# Refining a minibinder against a bacterial NAD(P)-binding protein

The target is a bacterial NAD(P)-binding domain-containing protein.

Target sequence: MLDKAGLVELLRGHDTVVSSVHFTASDPHILIDAVKAAGVKRYLVVGGAGSLEVKPGIGLIDTPDFPEAYKAEAGGGAAFLDLLRQEQDLDWTFLSPSLQFLPGERTGKFRLGKDELLSTEKGSVISFEDYAVALVDEIENPAHRRQRFTVGY

Starting binder: LFFFFLSSSEQAALLSSFLQVFLEGGYEVTVFNPKSGKPGKKYRPKPKKKKIVIIVDPSDDDLLDDEDDEDDD

The two are predicted to dock like this:
């Protein structure tokens, strides 16, 4: 593992950091601390869907049918979001995908939400390509500073 | 199918989507895997606007544009 000082130096001088990591394979404290130590204010996290709400106050990970095999990763994403919500020195954004997050088509046509899981009759879906558009749009015209938002069709 | 964990090939596809959109937008992108022991790999558009670093999953350090592998097939 690269030590924190090495990570800090690599991040230094960039305008924005994006992390796209498995939550079970990373330490959010190390990531957040390194971004702060590097002096980078804008930090976006490719988030998880587990903390999205299926009903007001009820996160997806907390539903009785949530698959056990995914609890560690989804719980890690939810914990990362909780840690970011306590952060006061970063312009962070956490972009949760929809439940189906797959290679597909870049349409440029999608919906944004805040904490609610976006879905239709076809389910909860976003392509990798349109997710990337949504993330870059947020960097260019921030609307969700220090917030989680979500994207879906 | 619910995706709370992306496979290595899915992570590579997502990274490719980020690179396409960022480079079209004029961003210089550094893709860095902290555990690879390799320096970050830079992708430079013209004209350049801003500098972005994408931190990727340590277990997937050879996902995209790895010039050490895959050149013979």

Every structure and binding change described here is a computed prediction rather than an experimental observation.

## Step 1: Pro34→Met and Ile52→Val

The binder's loop residue Pro34 only grazes target Leu2, while its strand residue Ile52 rests on target Thr16. It would seem that these replacements leave predicted affinity higher, and the variant becomes the parent sequence. Val52 keeps the Thr16 contact, and Met34 reaches target Ser26 and Leu31. Methionine's longer, flexible side chain may fill space that proline cannot, though either replacement could be responsible.

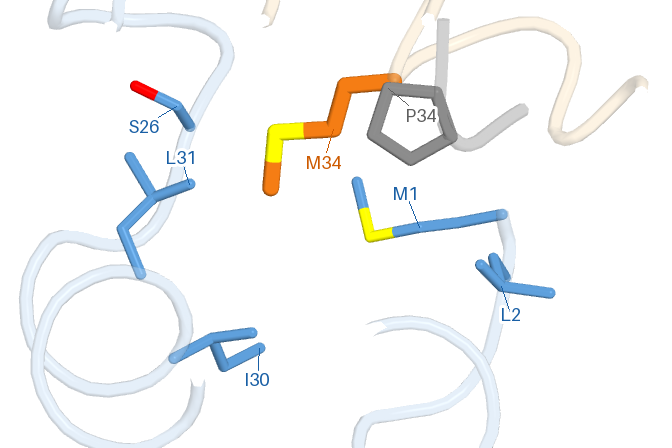
Pro34→Met near target Leu2, Ser26 and Leu31, with the old side chain gray, the new one orange and target residues blue. Throughout, dashed lines are the polar contacts of just the one model drawn; a bond that most other predictions lack is treated as absent in the text.

## Step 2: Ser17→Val and Phe22→Met

On the binder's helix, Ser17 touches target Phe128 and Glu129, and Phe22 lies against target Val136 and Ile139. Assuming the binder acquires both replacements, the complex is predicted to be less stable, so the parent stays. Val17 touches only Glu129, while Met22 keeps both partners. A nonpolar group beside glutamate, or the loss of a broad aromatic ring, may explain the decline.

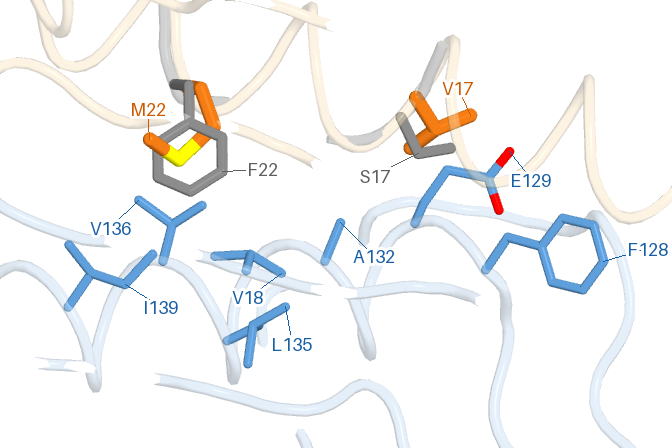
Ser17→Val and Phe22→Met with target Phe128, Glu129, Val136 and Ile139.

## Step 3: Gly37→Asn and Lys46→Glu

Both are binder loop positions: Gly37 brushes target Leu2, and Lys46 has no lasting partner. In our computational screen, the pair is predicted to leave binding about the same, and it is not kept. Neither new side chain engages the target any further, which probably explains why even a charge reversal matters little.

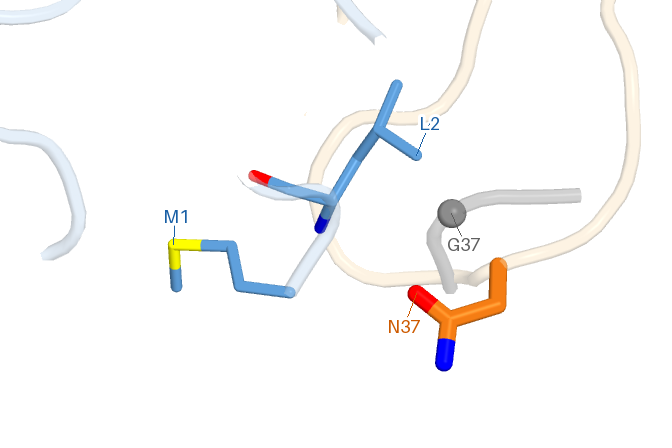
Gly37→Asn beside target Met1 and Leu2.

## Step 4: Gly37→Ile and Val52→Leu

Binder Gly37 again starts at the edge of target Leu2, with binder Val52 on target Thr16. The predicted verdict is greatly reduced binding, and the parent stands. Ile37 finds no steady partner, while Leu52 adds target Val18. These contacts do not explain so large a drop, although isoleucine may restrict a loop that glycine leaves flexible.

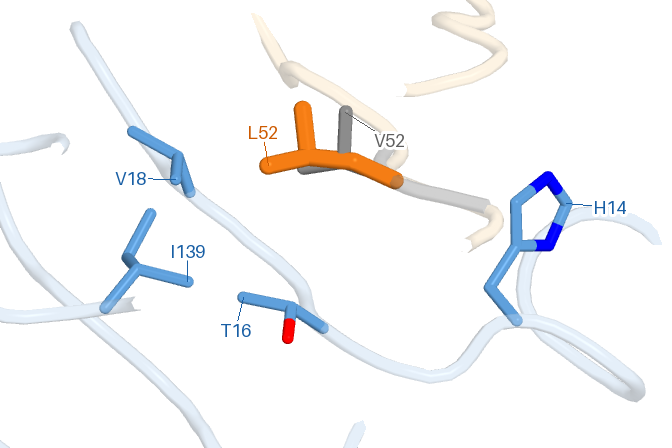
Val52→Leu near target Thr16 and Val18.

## Step 5: Phe3→Ala and Phe32→Tyr

The binder's loop residue Phe3 forms a backbone hydrogen bond with target Leu99, and its strand residue Phe32 packs against target Leu2, Leu7 and Leu10. Next to the parent sequence, this variant is predicted to bind better, and it becomes the new parent. Ala3 keeps the backbone bond and nestles against target Leu99 and Phe101, suggesting that a ring is unnecessary there. Tyr32 retains all three leucines and hydrogen-bonds to the Leu2 backbone, plausibly adding a polar anchor without sacrificing packing.

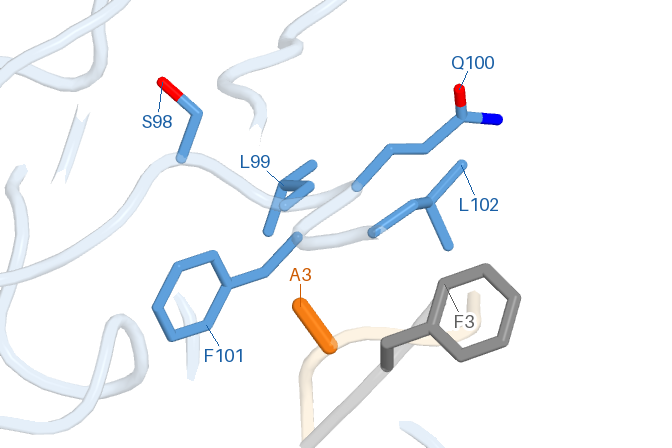
Phe3→Ala beside target Leu99, Phe101 and Leu102.

## Step 6: Phe5→Met and Ala13→Val

The binder's loop residue Phe5 contacts target His22, Tyr70 and Glu73, and its helical Ala13 touches target Phe128. It would seem that these replacements leave predicted affinity roughly where it was, so neither is adopted. Met5 loses His22, while Val13 gains target Pro103. The two effects may be small or may cancel.

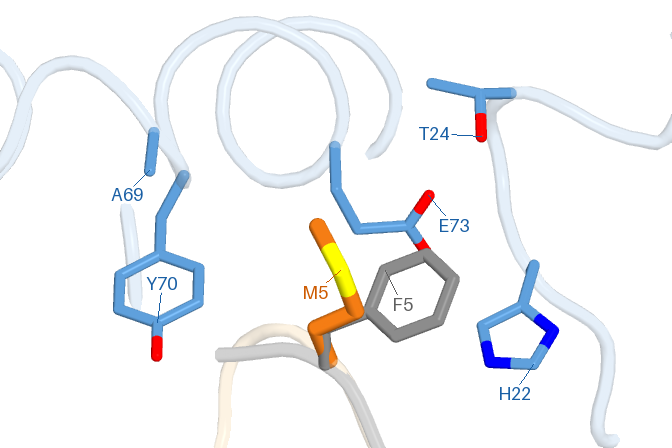
Phe5→Met with target His22, Tyr70 and Glu73.

## Step 7: Leu6→Asn and Tyr32→Asn

The binder's loop residue Leu6 packs against target Phe101 and Phe128, and its backbone hydrogen-bonds to target His22. Binder Tyr32 covers target Leu2, Leu7 and Leu10. With both replacements, the modelled complex is less stable, and the parent is retained. Asn6 hardly reaches its partners, and Asn32 keeps only Leu10. Short polar amides are probably poor covers for these hydrophobic patches.

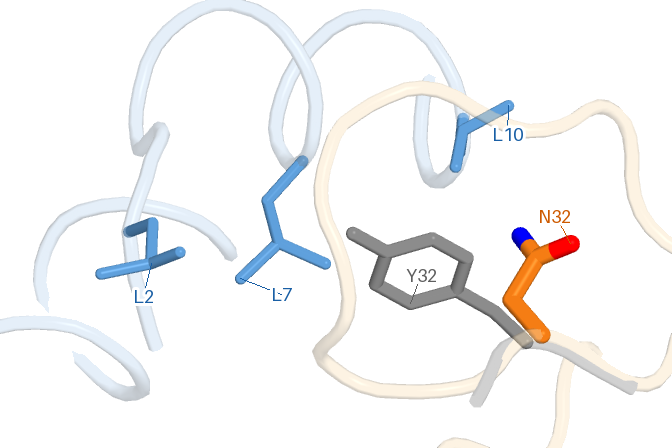
Tyr32→Asn facing target Leu2, Leu7 and Leu10.

## Step 8: Lys51→Asp and Asp57→Ser

The binder's strand residue Lys51 touches target His14 and pairs through its backbone with target Asp15 and Thr16. Its loop residue Asp57 contacts target Val21 and hydrogen-bonds to His22. Our screen predicts essentially unchanged binding, so the parent stays. Asp51 hydrogen-bonds to His14 and Asp15 but brings two negative charges together, and Ser57 keeps only Val21. A new salt bridge from binder Lys50 to target Glu140 may help offset these costs.

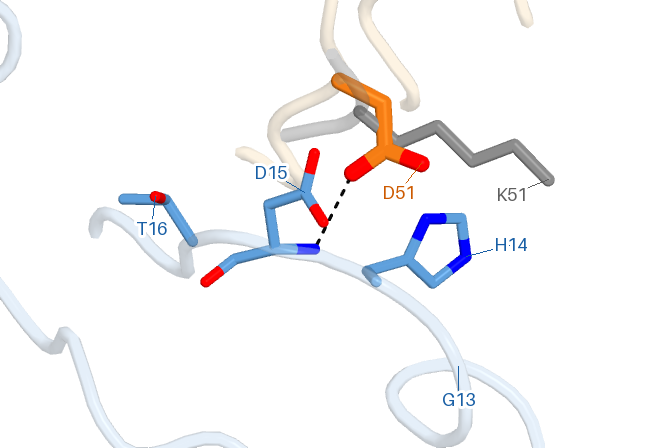
Lys51→Asp near target His14, Asp15 and Thr16.

## Step 9: Leu6→Ile and Phe22→Tyr

Binder Leu6 spans target Phe101 and Phe128, while binder Phe22 covers target Val136 and Ile139. The computed verdict is sharply reduced binding, and both replacements are dropped. Ile6 loses Phe128, perhaps because it branches closer to the backbone. Tyr22 adds target Val18 but brings a hydroxyl into nonpolar surroundings, where it may lack a hydrogen-bond partner.

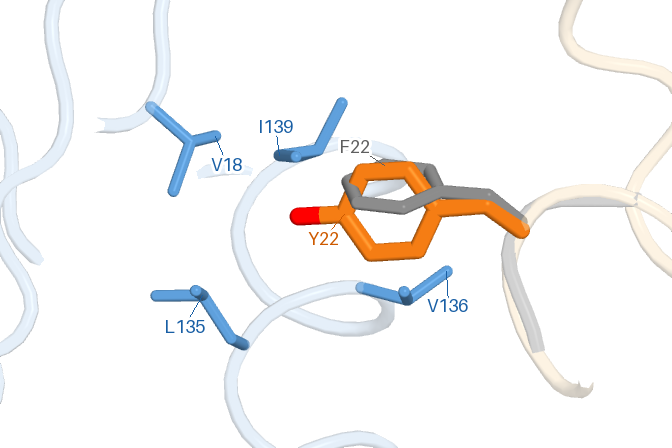
Phe22→Tyr among target Val18, Leu135, Val136 and Ile139.

## Step 10: Leu6→Ala and Val52→Pro

Binder Leu6 contacts target His22, Phe101 and Phe128, and binder Val52 sits on target Thr16. Next to the parent sequence, this variant is predicted to bind far worse and is set aside. It cannot be placed reliably on the target, so its contacts are unknown. Alanine removes most of a hydrophobic side chain, and proline tends to disrupt strands; either could contribute.

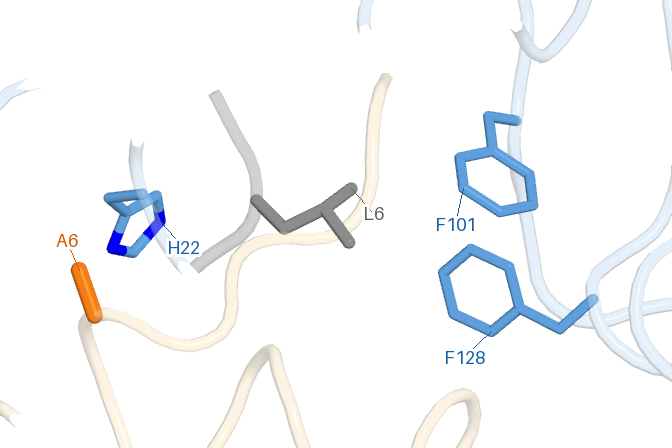
Leu6→Ala near target His22, Phe101 and Phe128, with the variant overlaid on the parent's pose.

## Step 11: Ile54→Leu and Ile55→Gln

In that same binder strand, Ile54 skims target Val18. Binder Ile55 packs against target Val17, Ser19 and Leu31 and forms backbone bonds with Val18 and Ser20. It would seem that the pair leaves predicted affinity much lower, so the parent stands. Leu54 packs on Val18 and Gln55 keeps the backbone bonds, but Gln55 loses Leu31, the binder shifts, and its Ala3 loses hold of target Leu99 and Phe101. Placing an amide among mostly nonpolar residues is a likely cost.

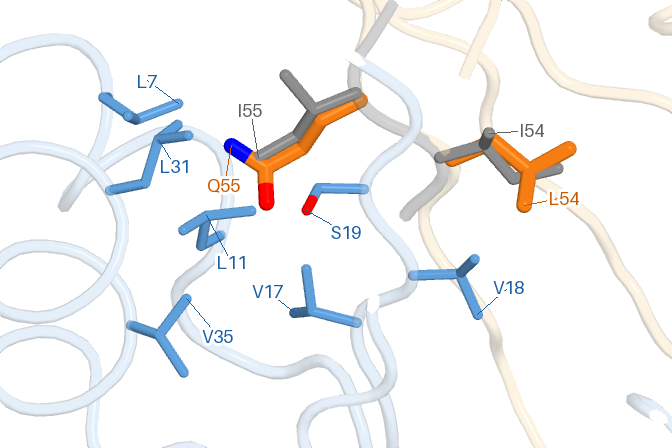
Ile54→Leu and Ile55→Gln near target Leu11, Val17, Val18, Ser19 and Leu31.

## Step 12: Leu6→Gln and Val52→Leu

Binder Leu6 lies against target Phe101 and Phe128, and binder Val52 against target Thr16. Assuming the binder takes both replacements, the complex is expected to be less stable, and the parent remains. Gln6 keeps the backbone bond to target His22 but loses both rings, which suggests that this bond cannot substitute for packing. Leu52 still touches Thr16, yet it also appeared in step 4 and may share the blame.

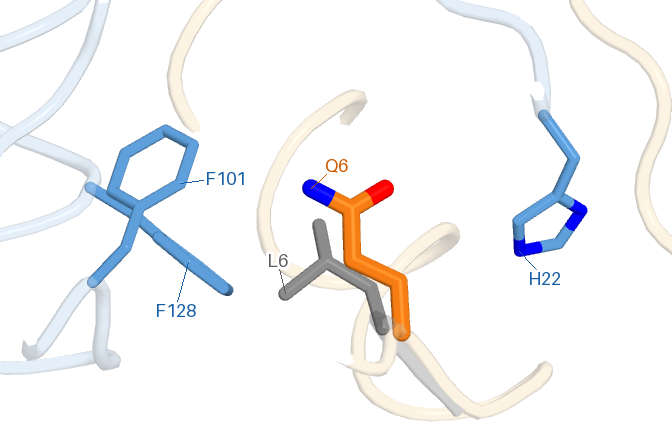
Leu6→Gln with target His22, Phe101 and Phe128.

## Step 13: Phe18→Leu and Glu24→Asp

On the binder's helix, Phe18 contacts target Val46, Tyr131, Ala132 and Leu135, and Glu24 forms a salt bridge with target Arg106. In our screen, predicted binding barely changes, and the variant is not kept. Asp24 preserves the bridge, while Leu18 keeps only Ala132 and Leu135. A smaller hydrophobic residue apparently suffices here.

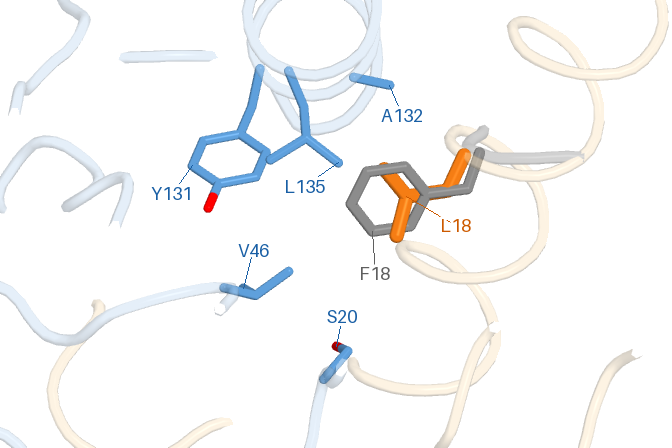
Phe18→Leu among target Val46, Tyr131, Ala132 and Leu135.

## Step 14: Leu14→Lys and Phe18→His

The binder's helical Leu14 packs against target Phe101 and Phe128, one turn from Phe18 and its pocket. The predicted verdict is much weaker binding, so the parent stays. Lys14 keeps both rings and hydrogen-bonds to target Ser20, while His18 loses target Val46 and Leu135. Binder Leu6 also loses target His22 and Phe101. One new hydrogen bond probably cannot pay for burying charged and polar groups.

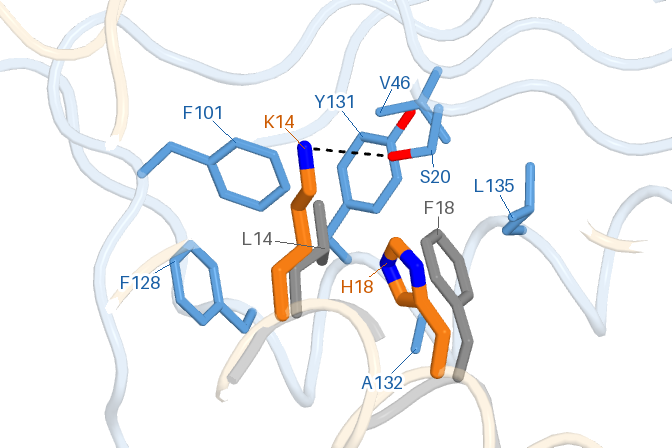
Leu14→Lys and Phe18→His with target Ser20, Phe101, Phe128, Tyr131 and Leu135.

## Step 15: Phe18→Ile and Ile54→Trp

Binder Phe18 reaches target Val46, Tyr131, Ala132 and Leu135, whereas binder Ile54 only grazes target Val18. Compared with the parent sequence, the variant is predicted to bind worse and is discarded. Ile18 keeps Ala132 and Leu135, and Trp54 packs on Val18 and hydrogen-bonds to target Ser20. However, binder Phe5, Leu6 and Gln11 all lose target His22, so the bulky tryptophan may be displacing its neighbors.

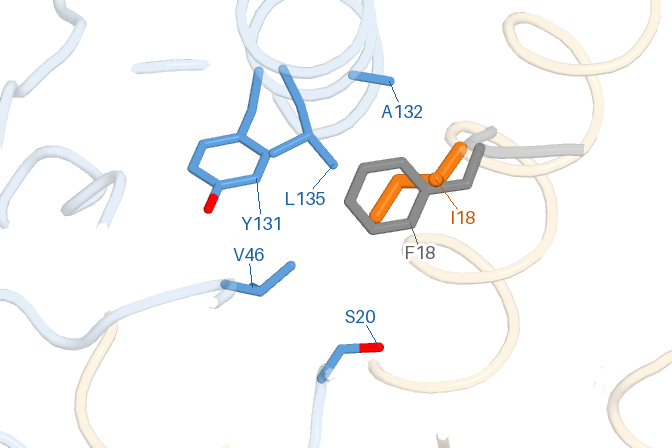
Phe18→Ile near target Val46, Tyr131, Ala132 and Leu135.

## Step 16: Phe4→Tyr and Phe18→Ile

The binder's loop residue Phe4 sits among target Leu60, Phe66, Tyr70 and Leu99, and Phe18 occupies the pocket just described. It would seem that predicted affinity stays about where it was, and the parent is unchanged. Tyr4 trades Leu60 for target Ala49, and Ile18 again holds Ala132 and Leu135. This apparent tolerance of Ile18 points to Trp54 as the likelier cause of the loss in step 15.

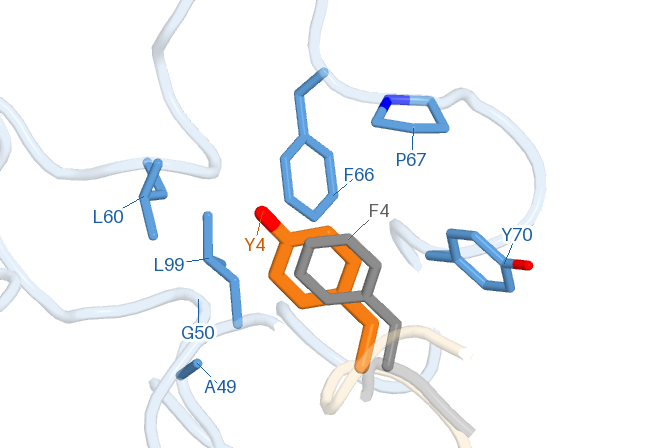
Phe4→Tyr among target Ala49, Leu60, Phe66, Tyr70 and Leu99.

## Step 17: Gly37→Asn and Lys42→Thr

Binder Gly37 lightly touches target Met1 and Leu2, and the binder's strand residue Lys42 has no steady partner. With both replacements, the complex is predicted to be more stable, and the variant becomes the parent sequence. Asn37 hydrogen-bonds to the Met1 backbone, while Thr42 stays clear of the target. Asn37 made no such bond in step 3, so any benefit probably depends on the surrounding sequence. Threonine may also help by favoring the strand.

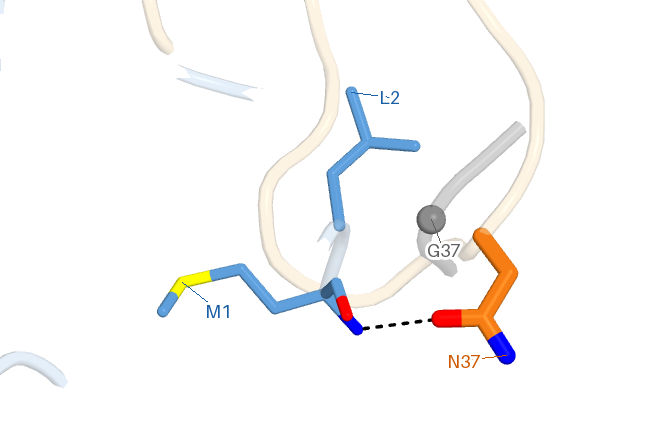
Gly37→Asn next to target Met1 and Leu2.

## Step 18: Phe2→Met and Leu14→Ile

The binder's loop residue Phe2 rests on target Leu99, and its Leu14 on target Phe101 and Phe128. Our screen predicts much the same binding, so the parent is kept. Met2 only brushes Leu99 and Phe101, while Ile14 retains both rings. Position 2 seems peripheral, and position 14 appears to accept either hydrophobic isomer.

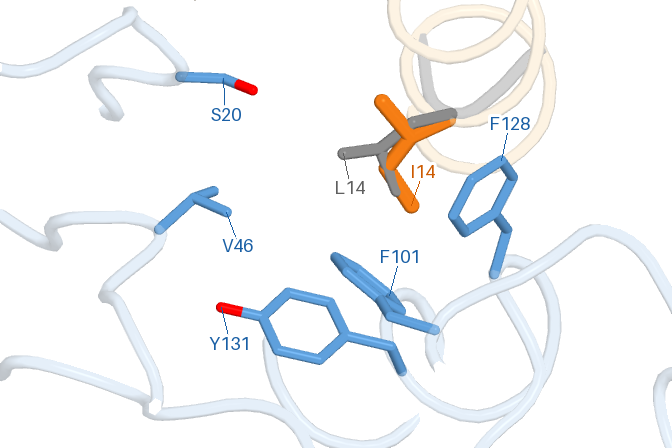
Leu14→Ile with target Phe101 and Phe128.

## What this target wants from a binder

The best design comes from step 17 and carries Phe3→Ala, Phe32→Tyr, Pro34→Met, Gly37→Asn, Lys42→Thr and Ile52→Val. It is predicted to bind far better than the starting binder, with a confidently modelled interface.

Final binder: LFAFFLSSSEQAALLSSFLQVFLEGGYEVTVYNMKSNKPGKTYRPKPKKKKVVIIVDPSDDDLLDDEDDEDDD

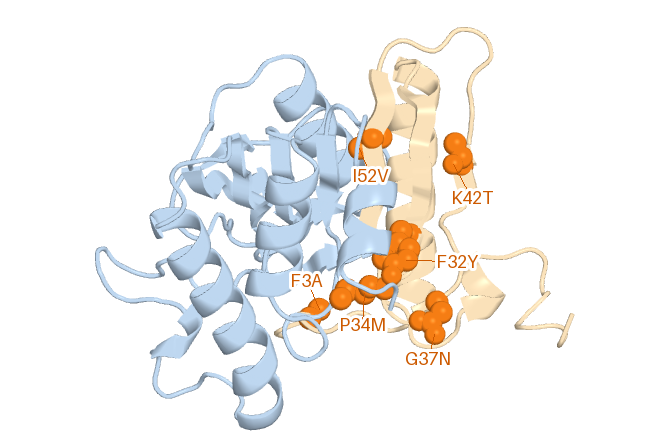
The final complex, with the target pale blue, the binder pale orange and side chains that differ from the start as orange spheres.

The predictions favor a largely hydrophobic interface, although paired replacements leave individual credit uncertain. In the binder's opening loop, position 3 can be small, position 4 suits an aromatic ring, and position 6 appears to need leucine against target Phe101 and Phe128. Every variant that replaces Leu6 ranks lower.

Along the binder's helix, the models favor leucine or isoleucine at 14, phenylalanine or a branched hydrophobic residue at 18, phenylalanine at 22, and an acid at 24 facing target Arg106. Binder residues 51 to 55 pair with the target's backbone from Asp15 to Ser20, and fare best with valine at 52 and isoleucine at 54 and 55. Binder Tyr32, Met34 and Asn37 extend the interface around the target's amino terminus.

The predictions argue against polar side chains at binder positions 6, 14, 18 and 55, proline or extra bulk in the pairing strand, and giving up the ring at 32. Added hydrogen bonds look most useful at the rim, where they leave the hydrophobic packing intact.